Side-chain edits in a nanobody designed against AntB

The target is AntB from Clostridium, or possibly one domain of it: MELIKITEENGKQLVSGKELHQFLEVGRDFSTWIKERIKKYDFIENNDFTVLVTTPQNGGVAKDYIVTIEMAKELSMVENNSKGQAARKYFIQCEKNIKEIKQLSPMDQLRLQYSVLEEQDQKINLVDERVFKLENIMTIDYSQQEELRTLATRKVVAILGGKDTPAYKELNKKAFSSMWKDYKRIVDVNSYKNTAVKDLLFARQVIIDWKPNRELELMIKGANIGRRG

The starting binder is a nanobody (VHH) of 123 residues: QVQLQESGGGLVQPGGSLRLSCAASGDGFSEYYVGWYRQAPGHQRELVAVKSTRGATRYTESVKGRFTISRDNARKMVYLQMNSLKPEDTAVYYCNADALGYGSSDDSDYRYWGQGTQVTVSS

Predicted complex (target, then binder):
């Protein structure tokens, strides 16, 4: 957990003075505070800190003081609040962690790096598992619902003999109701709109395979008797 | 019009495997969706696996990756290969054939069931 960003340059660990000031919740403005601390504790430019100058959009001059981690610890120590204690302990621990890494043999450092990679791989696997669970409960979207409805319409209309037949006029609602009843039974849903995305290919197959039961089949034949071609 | 008879159930240790078989008789087996359902004591019968006439399959989530449904239309057989069995898989397993209207005279004739075979997973 990184409480304050620490950067490294030329083997030195560095901290933004503005960021440290904000974390310590110092009531004085940053410029007054940092200049006073530099004077009081004899911090030396280019040894303990450097000044970074920027030009903000309002035409003024913005200064940040980039301090060594040693100076950051001293600044944190002299503040009389809980934030100063937290920052000091954090910087000390960061230094201990760096010393431990530097004392490892080159092979041990490589093993440490592989250990971190294994931890990340485990986190990736956990995320993959969560994504898999979500995919298994996701239902079809509007476009996919339209695809199934269009497929069902083509199937049922074909069985009725086309839109211009007596069977279509008389049995359209009964035929669609029968097909959707069978669909819901096999796909195990209360509405085709609740079909899981993972089941979409199976659901399409159910519609393609559907046939009217014998009662409905005979009703369709009876309704279309006398129609020629 | 399809008659179904299950076999292959029994007692097995956790982590073990069983293969259930279902022999079908009657007309039109190849036109039926085939499936396996299970019913544990005090629970409703639930879908385990179903296979379409063209080979599409669907599994309940708790068995996916562990169970495999297959069919042999020439021999009129349905199989359920159950691997990595858990105590939660203990149930009576029923073979099912669903007509999707084929040959059925009404809704009550569209599904056919076997008598069931007991699968018990315990140490």
């Amino acid at each position: 957990m990184e409480l304050i960003k620490i950067t490294e340059e030329n083997g030195k660990q560095l901290v933004s003075g503005k960021e440290l000031h904000q974390f310590l919740e110092v009531g004085r403005d940053f410029s007054t505070w940092i200049k006073e601390r530099i004077k009081k504790y004899d911090f030396i430019e280019n040894n303990d800190f450097t000044v970074l100058v920027t030009t903000p959009q309002n035409g003024g001059v913005a200064k940040d003081y980039i301090v060594t981690i040693e100076m950051a610890k001293e600044l944190s120590m002299v503040e009389n609040n809980s934030k100063g204690q937290a920052a000091r302990k954090y910087f000390i621990q960061c230094e201990k962690n760096i010393k431990e890494i530097k004392q490892l043999s080159p092979m041990d450092q490589l093993r440490l790096q592989y250990s971190v990679l294994e931890e990340q791989d485990q986190k990736i696997n956990l995320v993959d598992e969560r994504v898999f669970k979500l995919e298994n409960i996701m239902t079809i979207d509007y476009s996919q619902q339209e695809e199934l409805r269009t497929l069902a319409t083509r199937k049922v209309v074909a069985i009725l003999g086309g839109k211009d037949t007596p069977a279509y006029k008389e049995l359209n609602k009964k035929a669609f109701s029968s097909m959707w009843k069978d669909y819901k039974r096999i796909v195990d849903v209360n509405s085709y709109k609740n079909t899981a995305v993972k089941d979409l290919l199976f659901a399409r197959q159910v519609i393609i395979d559907w046939k009217p039961n014998r009662e409905l089949e005979l009703m369709i034949k009876g309704a279309n008797i006398g129609r020629r071609g | 019009q399809v008659q179904l008879q299950e076999s292959g159930g029994g007692l097995v240790q956790p982590g073990g495997s069983l293969r259930l078989s279902c022999a079908a008789s009657g007309d039109g087996f190849s036109e039926y969706y085939v499936g396996w359902y299970r019913q544990a004591p005090g629970h409703q019968r639930e879908l385990v696996a179903v296979k379409s006439t063209r080979g599409a399959t669907r599994y309940t989530e708790s068995v996916k990756g562990r169970f495999t449904i297959s069919r042999d239309n020439a021999r009129k057989m349905v199989y359920l290969q159950m691997n990595s069995l858990k105590p939660e898989d203990t149930a009576v397993y029923y073979c099912n054939a669903d007509a999707l209207g084929y040959g059925s005279s009404d809704d009550s004739d569209y599904r056919y069931w076997g008598q069931g075979t007991q699968v018990t997973v315990s140490s």

Residues are numbered sequentially along each chain, not by an antibody scheme. All structures and changes in binding described here are computed, not measured.

The site is largely helical. The target's Ile186, Phe202 and Val206 form a hydrophobic patch, bordered by Asp199, Gln205 and Asp209. Nearby lie its charged Lys181, Asp182 and Arg185, and a loop running from Trp210 to Asn213. In the starting binder, Tyr33 of CDR1 covers the patch, Arg54 and Arg58 of CDR2 pair with the target's Asp209 and Asp199, and CDR3 reaches across the charged stretch. Each variant is made from the best design so far, called the working design, and compared with it.

1. With binder Gly101 changed to Asn, the complex is predicted to be looser. The CDR3 glycine only grazes the target, whereas Asn rests against the target's Lys211 and makes a backbone hydrogen bond with Asn213. Further along CDR3, however, Ser104 loses its backbone bond to the target's Arg214, and Asp107 its salt bridge to Lys181. These losses may outweigh the local gain, and the edit is set aside.

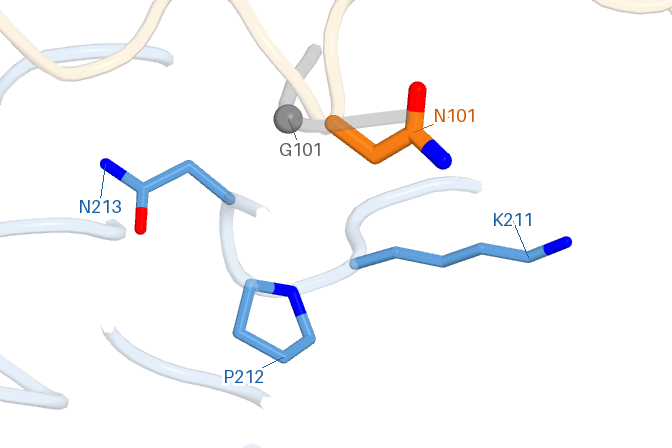
Gly101 to Asn beside Lys211, Pro212 and Asn213, with the old side chain in gray, the new one in orange and target residues in blue. Only one of the repeated predictions is pictured each time, with dashes for its possible hydrogen bonds; the text follows the consensus of the predictions, so the two can differ.

2. Arg58 to Gly is thought to leave the binder far less able to bind. The arginine lies against the target's Asp199 and Phe202 and forms a salt bridge with the aspartate. Glycine can supply neither the charge nor the surface, and no reliable bound arrangement emerges, which suggests that Arg58 is an anchor. It stays.

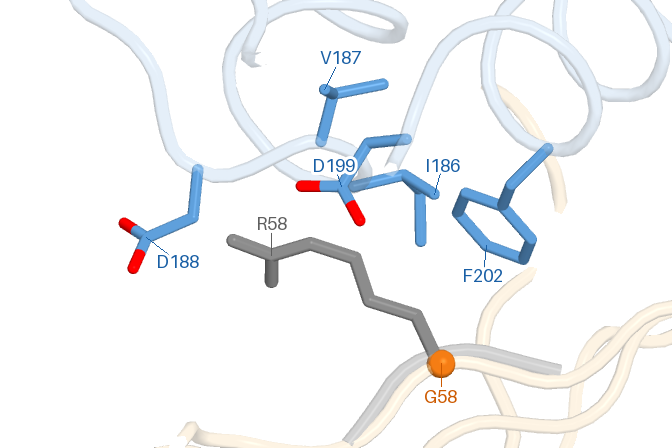
Arg58 to Gly, laid onto the earlier design's pose, near the target's Ile186, Asp199 and Phe202.

3. Gly101 to Asn, Tyr102 to Thr and Tyr110 to Ser are together expected to improve binding. Asn101 again meets the target's loop. Tyr102 only brushes Lys211, but the small, polar Thr102 hydrogen-bonds to the target's Asp182, Arg185 and Asn213, and the backbone of neighbouring Gly103 also bonds to Asp182. Ser110 gives up the tyrosine's contact with Arg185, and the Ser104 and Asp107 interactions lost in variant 1 disappear again. The new network plausibly compensates, though no single edit can be credited. All three enter the working design.

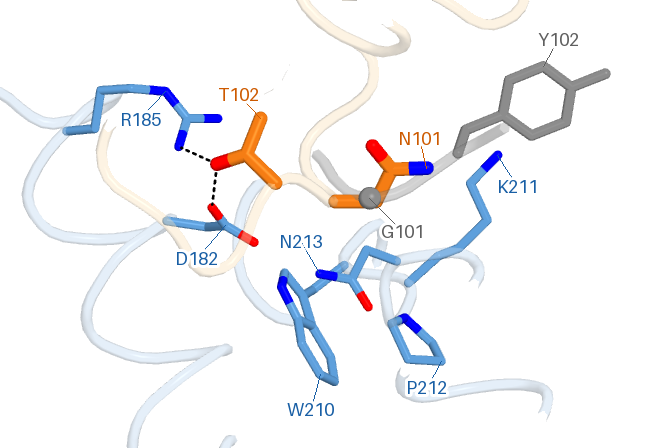
Gly101 to Asn and Tyr102 to Thr among the target's Asp182, Arg185, Lys211 and Asn213.

4. The Thr53 to Arg variant is modelled as engaging the target less strongly. This CDR2 threonine hydrogen-bonds to the target's Asp209. Arginine forms a salt bridge there and bonds to the aspartate's backbone, but it also brings positive charge close to the target's Lys211. Repulsion may cost more than the ion pair returns, and Thr53 is kept.

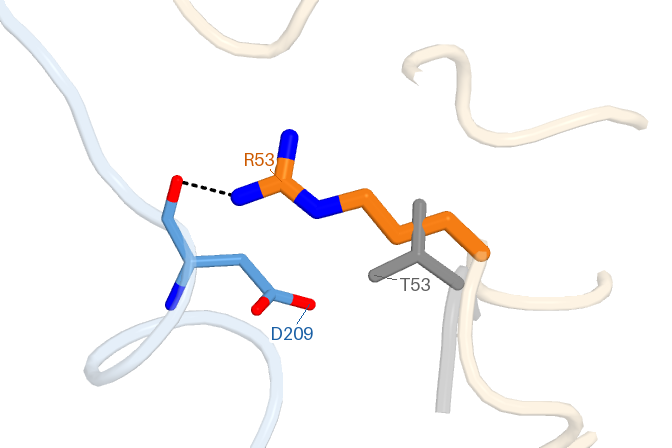
Thr53 to Arg beside the target's Asp209.

5. For Arg54 to Ser, predicted affinity is improved. The arginine lies along the target's Gln205 and pairs with Asp209, while serine simply hydrogen-bonds to Gln205. The binder's Ser104 gains a backbone bond to the target's Arg185, though Tyr33, Ser52 and Thr53 each lose a hydrogen bond. The contacts do not readily explain the gain, but an exposed salt bridge can be worth little once desolvation and side-chain ordering are paid for. Ser54 is carried forward.

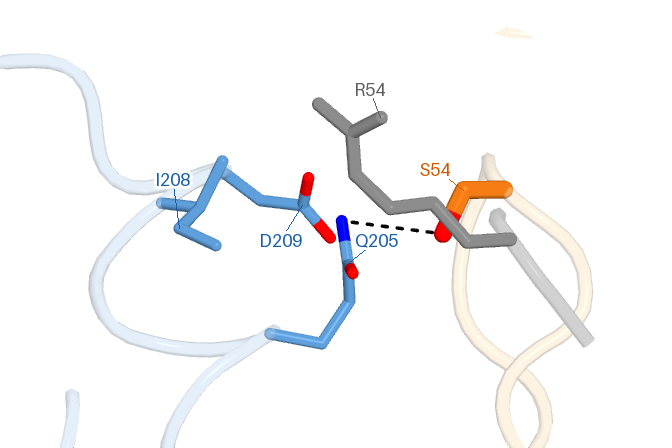
Arg54 to Ser near the target's Gln205, Ile208 and Asp209.

6. All told, the Ala99 to Arg variant is predicted to bind more weakly. Alanine has no lasting contact with the target, and arginine bonds to the target's Arg185 only through its backbone. A few hydrogen bonds appear elsewhere, but the binder's Leu100 leaves the target's Asp182 and Val206, and Asn101 no longer rests on Asn213. The long side chain may unsettle CDR3 without finding a partner. Ala99 remains.

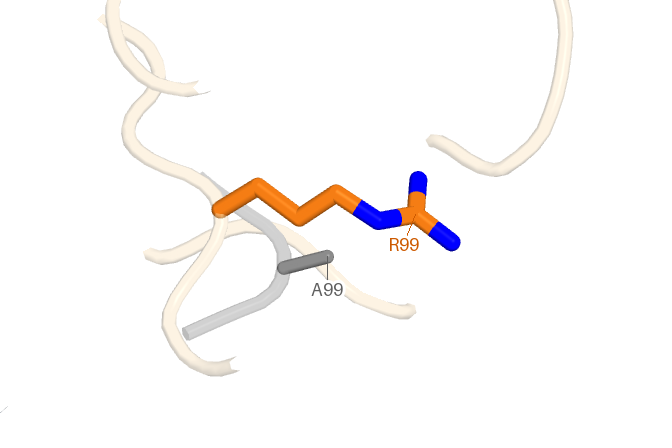
Ala99 to Arg, with no target residue close enough to be drawn.

7. With Tyr33 changed to Ile, the complex is likely to be much looser. Tyrosine spans the target's Ile186, Phe202, Val206 and Asp209, and hydrogen-bonds to the aspartate. The shorter, branched isoleucine reaches only Ile186, and the binder's Leu100 also comes away from Asp182 and Val206. Hydrophobic character alone seems insufficient here, despite new contacts from Ser54 and Ala99. The edit is dropped.

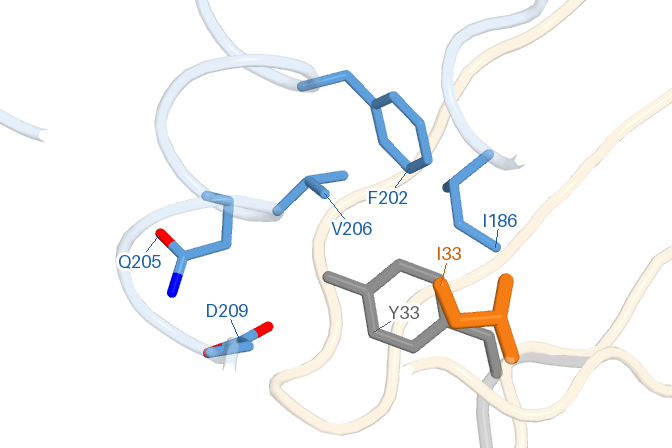
Tyr33 to Ile facing the target's Ile186, Phe202, Val206 and Asp209.

8. Gly103 to Glu is thought to leave the binder much less able to bind. The glycine backbone hydrogen-bonds to the target's Asp182, whereas glutamate lies against Asn213 instead. The binder's Ser104 loses its bond to Arg185, and Leu100 its contacts with Asp182 and Val206. A bulky, acidic side chain probably suits neither the shape of this stretch of CDR3 nor a close approach to an aspartate. Gly103 is retained.

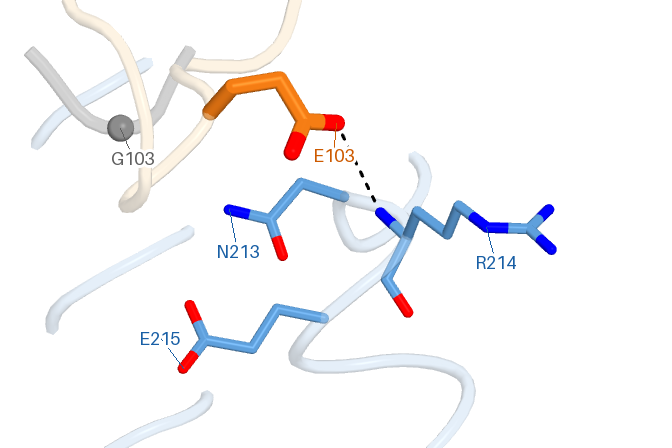
Gly103 to Glu near the target's Asn213, Arg214 and Glu215, with the old binder laid onto the new pose.

9. Tyr33 to Phe is expected to weaken binding greatly. The ring covers the same target residues as before, but without a hydroxyl it cannot hydrogen-bond to Asp209. The hydroxyl therefore appears important in this design, perhaps also because it gives the ring a polar edge beside a charged residue. Tyr33 stays.

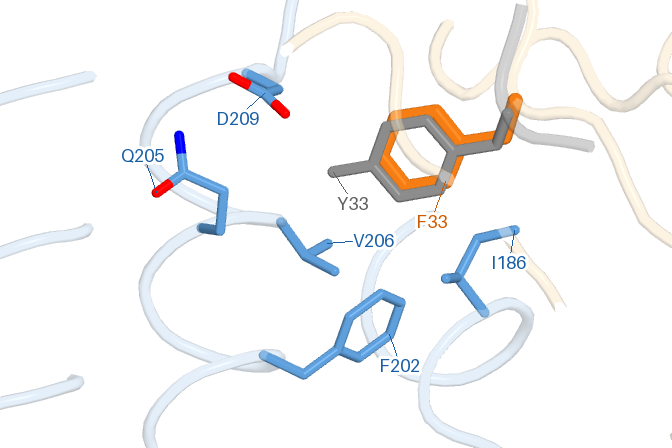
Tyr33 to Phe against the target's Ile186, Phe202, Val206 and Asp209.

10. The Ser105 to Asp variant is modelled as engaging the target less strongly. This CDR3 serine only skims the target's Lys181 and Arg185, while aspartate lies against Lys181 and forms a salt bridge with Lys184. The binder's Ser54, Thr102 and Arg111 gain contacts too, so the contacts do not account for the outcome. The edit is not adopted.

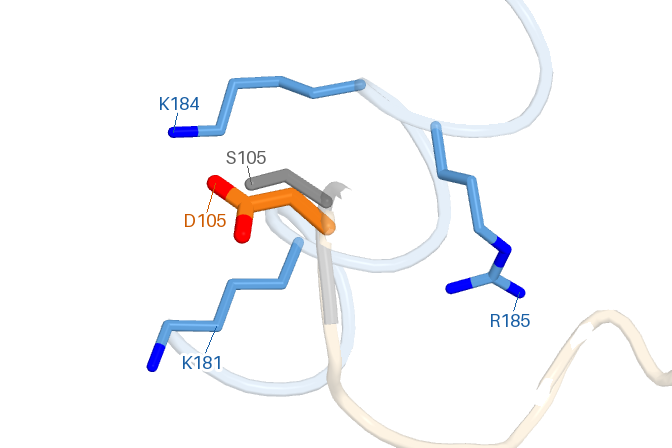
Ser105 to Asp near the target's Lys181, Lys184 and Arg185.

11. For Tyr33 to Trp, predicted affinity is severely compromised. Where tyrosine covers the hydrophobic patch and bonds to the target's Asp209, tryptophan yields no dependable model of the complex. Its double ring may be too large, and it lacks the hydroxyl. With the Ile and Phe variants, this suggests that both the shape and the polar tip of tyrosine matter, and it is kept.

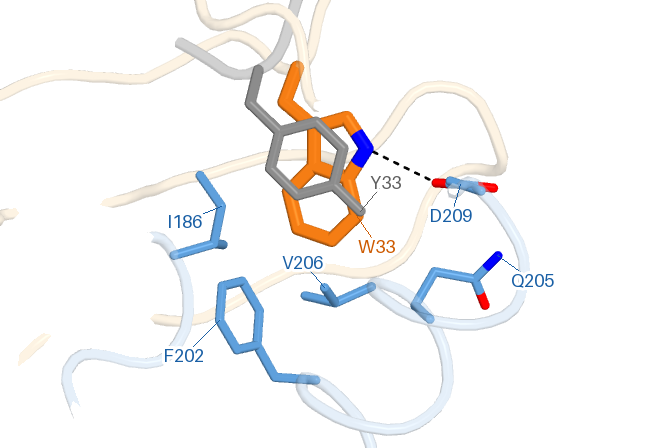
Tyr33 to Trp with the target's Ile186, Phe202, Val206 and Asp209.

12. All told, the Asp98 to Asn variant is predicted to bind more strongly. The CDR3 aspartate forms a salt bridge with the target's Arg185 and touches Ile186, while asparagine hydrogen-bonds to Arg185 and lies against it. A neutral amide may be cheaper to bury here than a charge. The binder's Ala99 gains a backbone bond to Arg185, and Leu100 trades Asp182 for Lys211. Ser54 bonds to the target's Asp209 as Tyr33 lets go of it, so that particular tyrosine bond is not needed in every setting. Asn98 joins the working design.

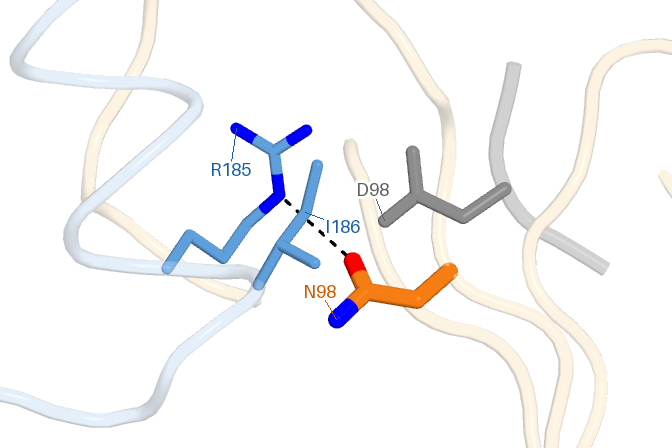
Asp98 to Asn beside the target's Arg185 and Ile186.

13. With Asn101 returned to Gly, the complex is likely to be looser. Asparagine hydrogen-bonds to the backbone of the target's Lys211 and Pro212, and rests on Pro212 and Asn213. Glycine offers only backbone bonds, to Asp182 and Asn213. The binder's Leu100 and Ser105 also lose their lysine contacts, although Tyr33 regains its bond to Asp209. Asn101 is unfavorable in variant 1 yet favorable here, so its value seems to depend on the other edits. It is retained.

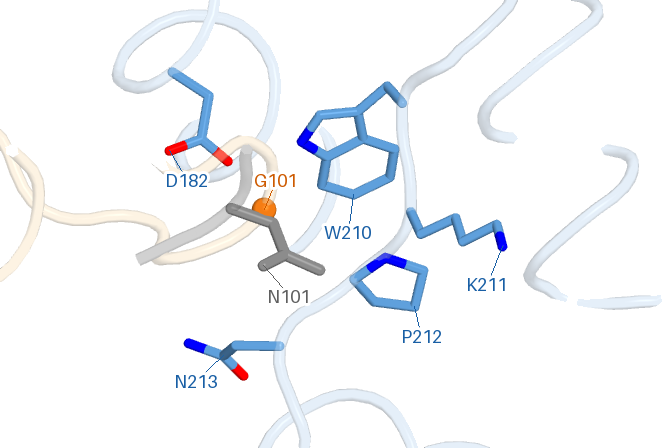
Asn101 to Gly near the target's Asp182, Lys211, Pro212 and Asn213.

14. Ala99 to Tyr, Gly103 to Asp and Ser104 to Trp are together thought to leave the binder far less able to bind. All three original residues are small and bond through their backbones, Gly103 to the target's Asp182 and the other two to Arg185. No convincing bound arrangement is found with the larger side chains. Crowding or charge repulsion may be responsible, but the edits cannot be judged separately. None is kept.

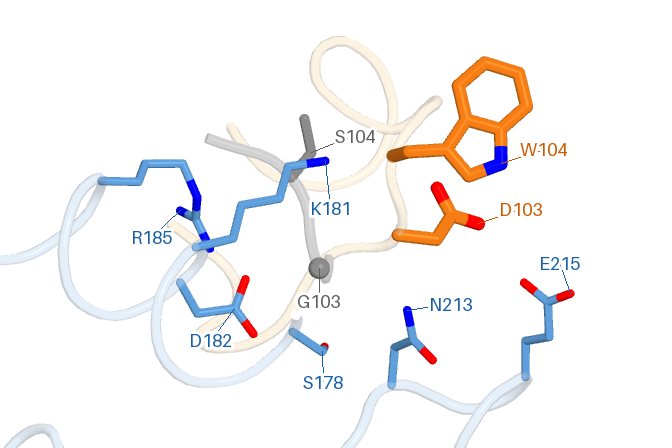
Gly103 to Asp and Ser104 to Trp near the target's Lys181, Asp182, Arg185 and Asn213.

15. Arg111 to Thr is expected to weaken binding greatly. The CDR3 arginine lies against the target's Arg185, which threonine hardly reaches, and the binder's Leu100 shifts from Lys211 to Asp209 and Trp210. Arginines can stack despite their like charges, and losing such a contact may explain part of the drop. Arg111 stays.

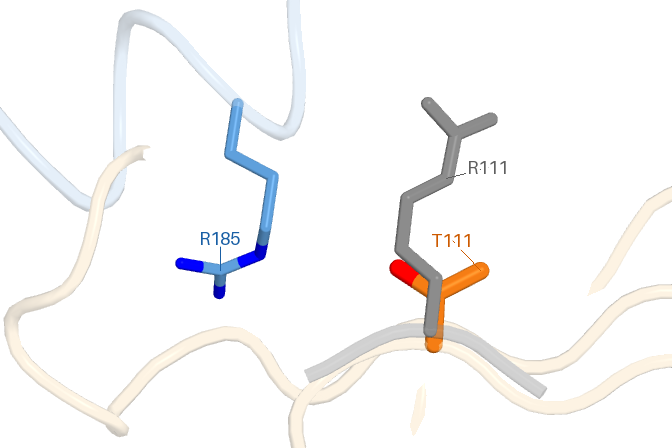
Arg111 to Thr beside the target's Arg185.

The best design is variant 12, which carries Arg54 to Ser, Asp98 to Asn, Gly101 to Asn, Tyr102 to Thr and Tyr110 to Ser. It is predicted to bind far better than the starting binder, and its interface is modelled with confidence.

Its sequence is: QVQLQESGGGLVQPGGSLRLSCAASGDGFSEYYVGWYRQAPGHQRELVAVKSTSGATRYTESVKGRFTISRDNARKMVYLQMNSLKPEDTAVYYCNANALNTGSSDDSDSRYWGQGTQVTVSS

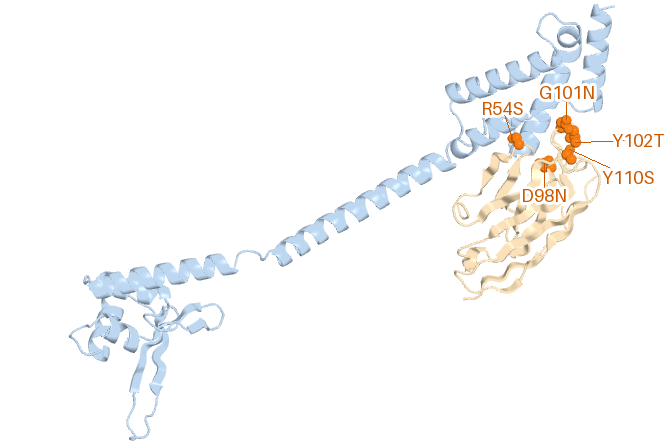
The whole final complex, with the target in pale blue, the binder in pale orange and side chains that differ from the start as orange spheres.

Against this target, the predictions favor two anchors on the binder: tyrosine at 33 over the patch of Ile186, Phe202 and Val206, and arginine at 58 against Asp199 and Phe202. Facing the target's Gln205 and Asp209, they prefer small hydroxyl residues, Thr53 and Ser54, to arginine.

In CDR3, they favor neutral hydrogen bonding to the target's Asp182, Arg185 and the Lys211 to Asn213 loop, supplied by Asn98, Thr102 and, in this setting, Asn101. The binder's Ala99, Gly103 and Ser104 bond through their backbones and appear best left small, while Arg111 supplies a long side chain against Arg185. The predictions argue against shortening Arg58 or Arg111, replacing Tyr33 even with another aromatic residue, and adding bulk or charge to the middle of CDR3. They also caution against charge added for a salt bridge alone, since the new ion pairs at 53 and 105 both accompany weaker modelled binding.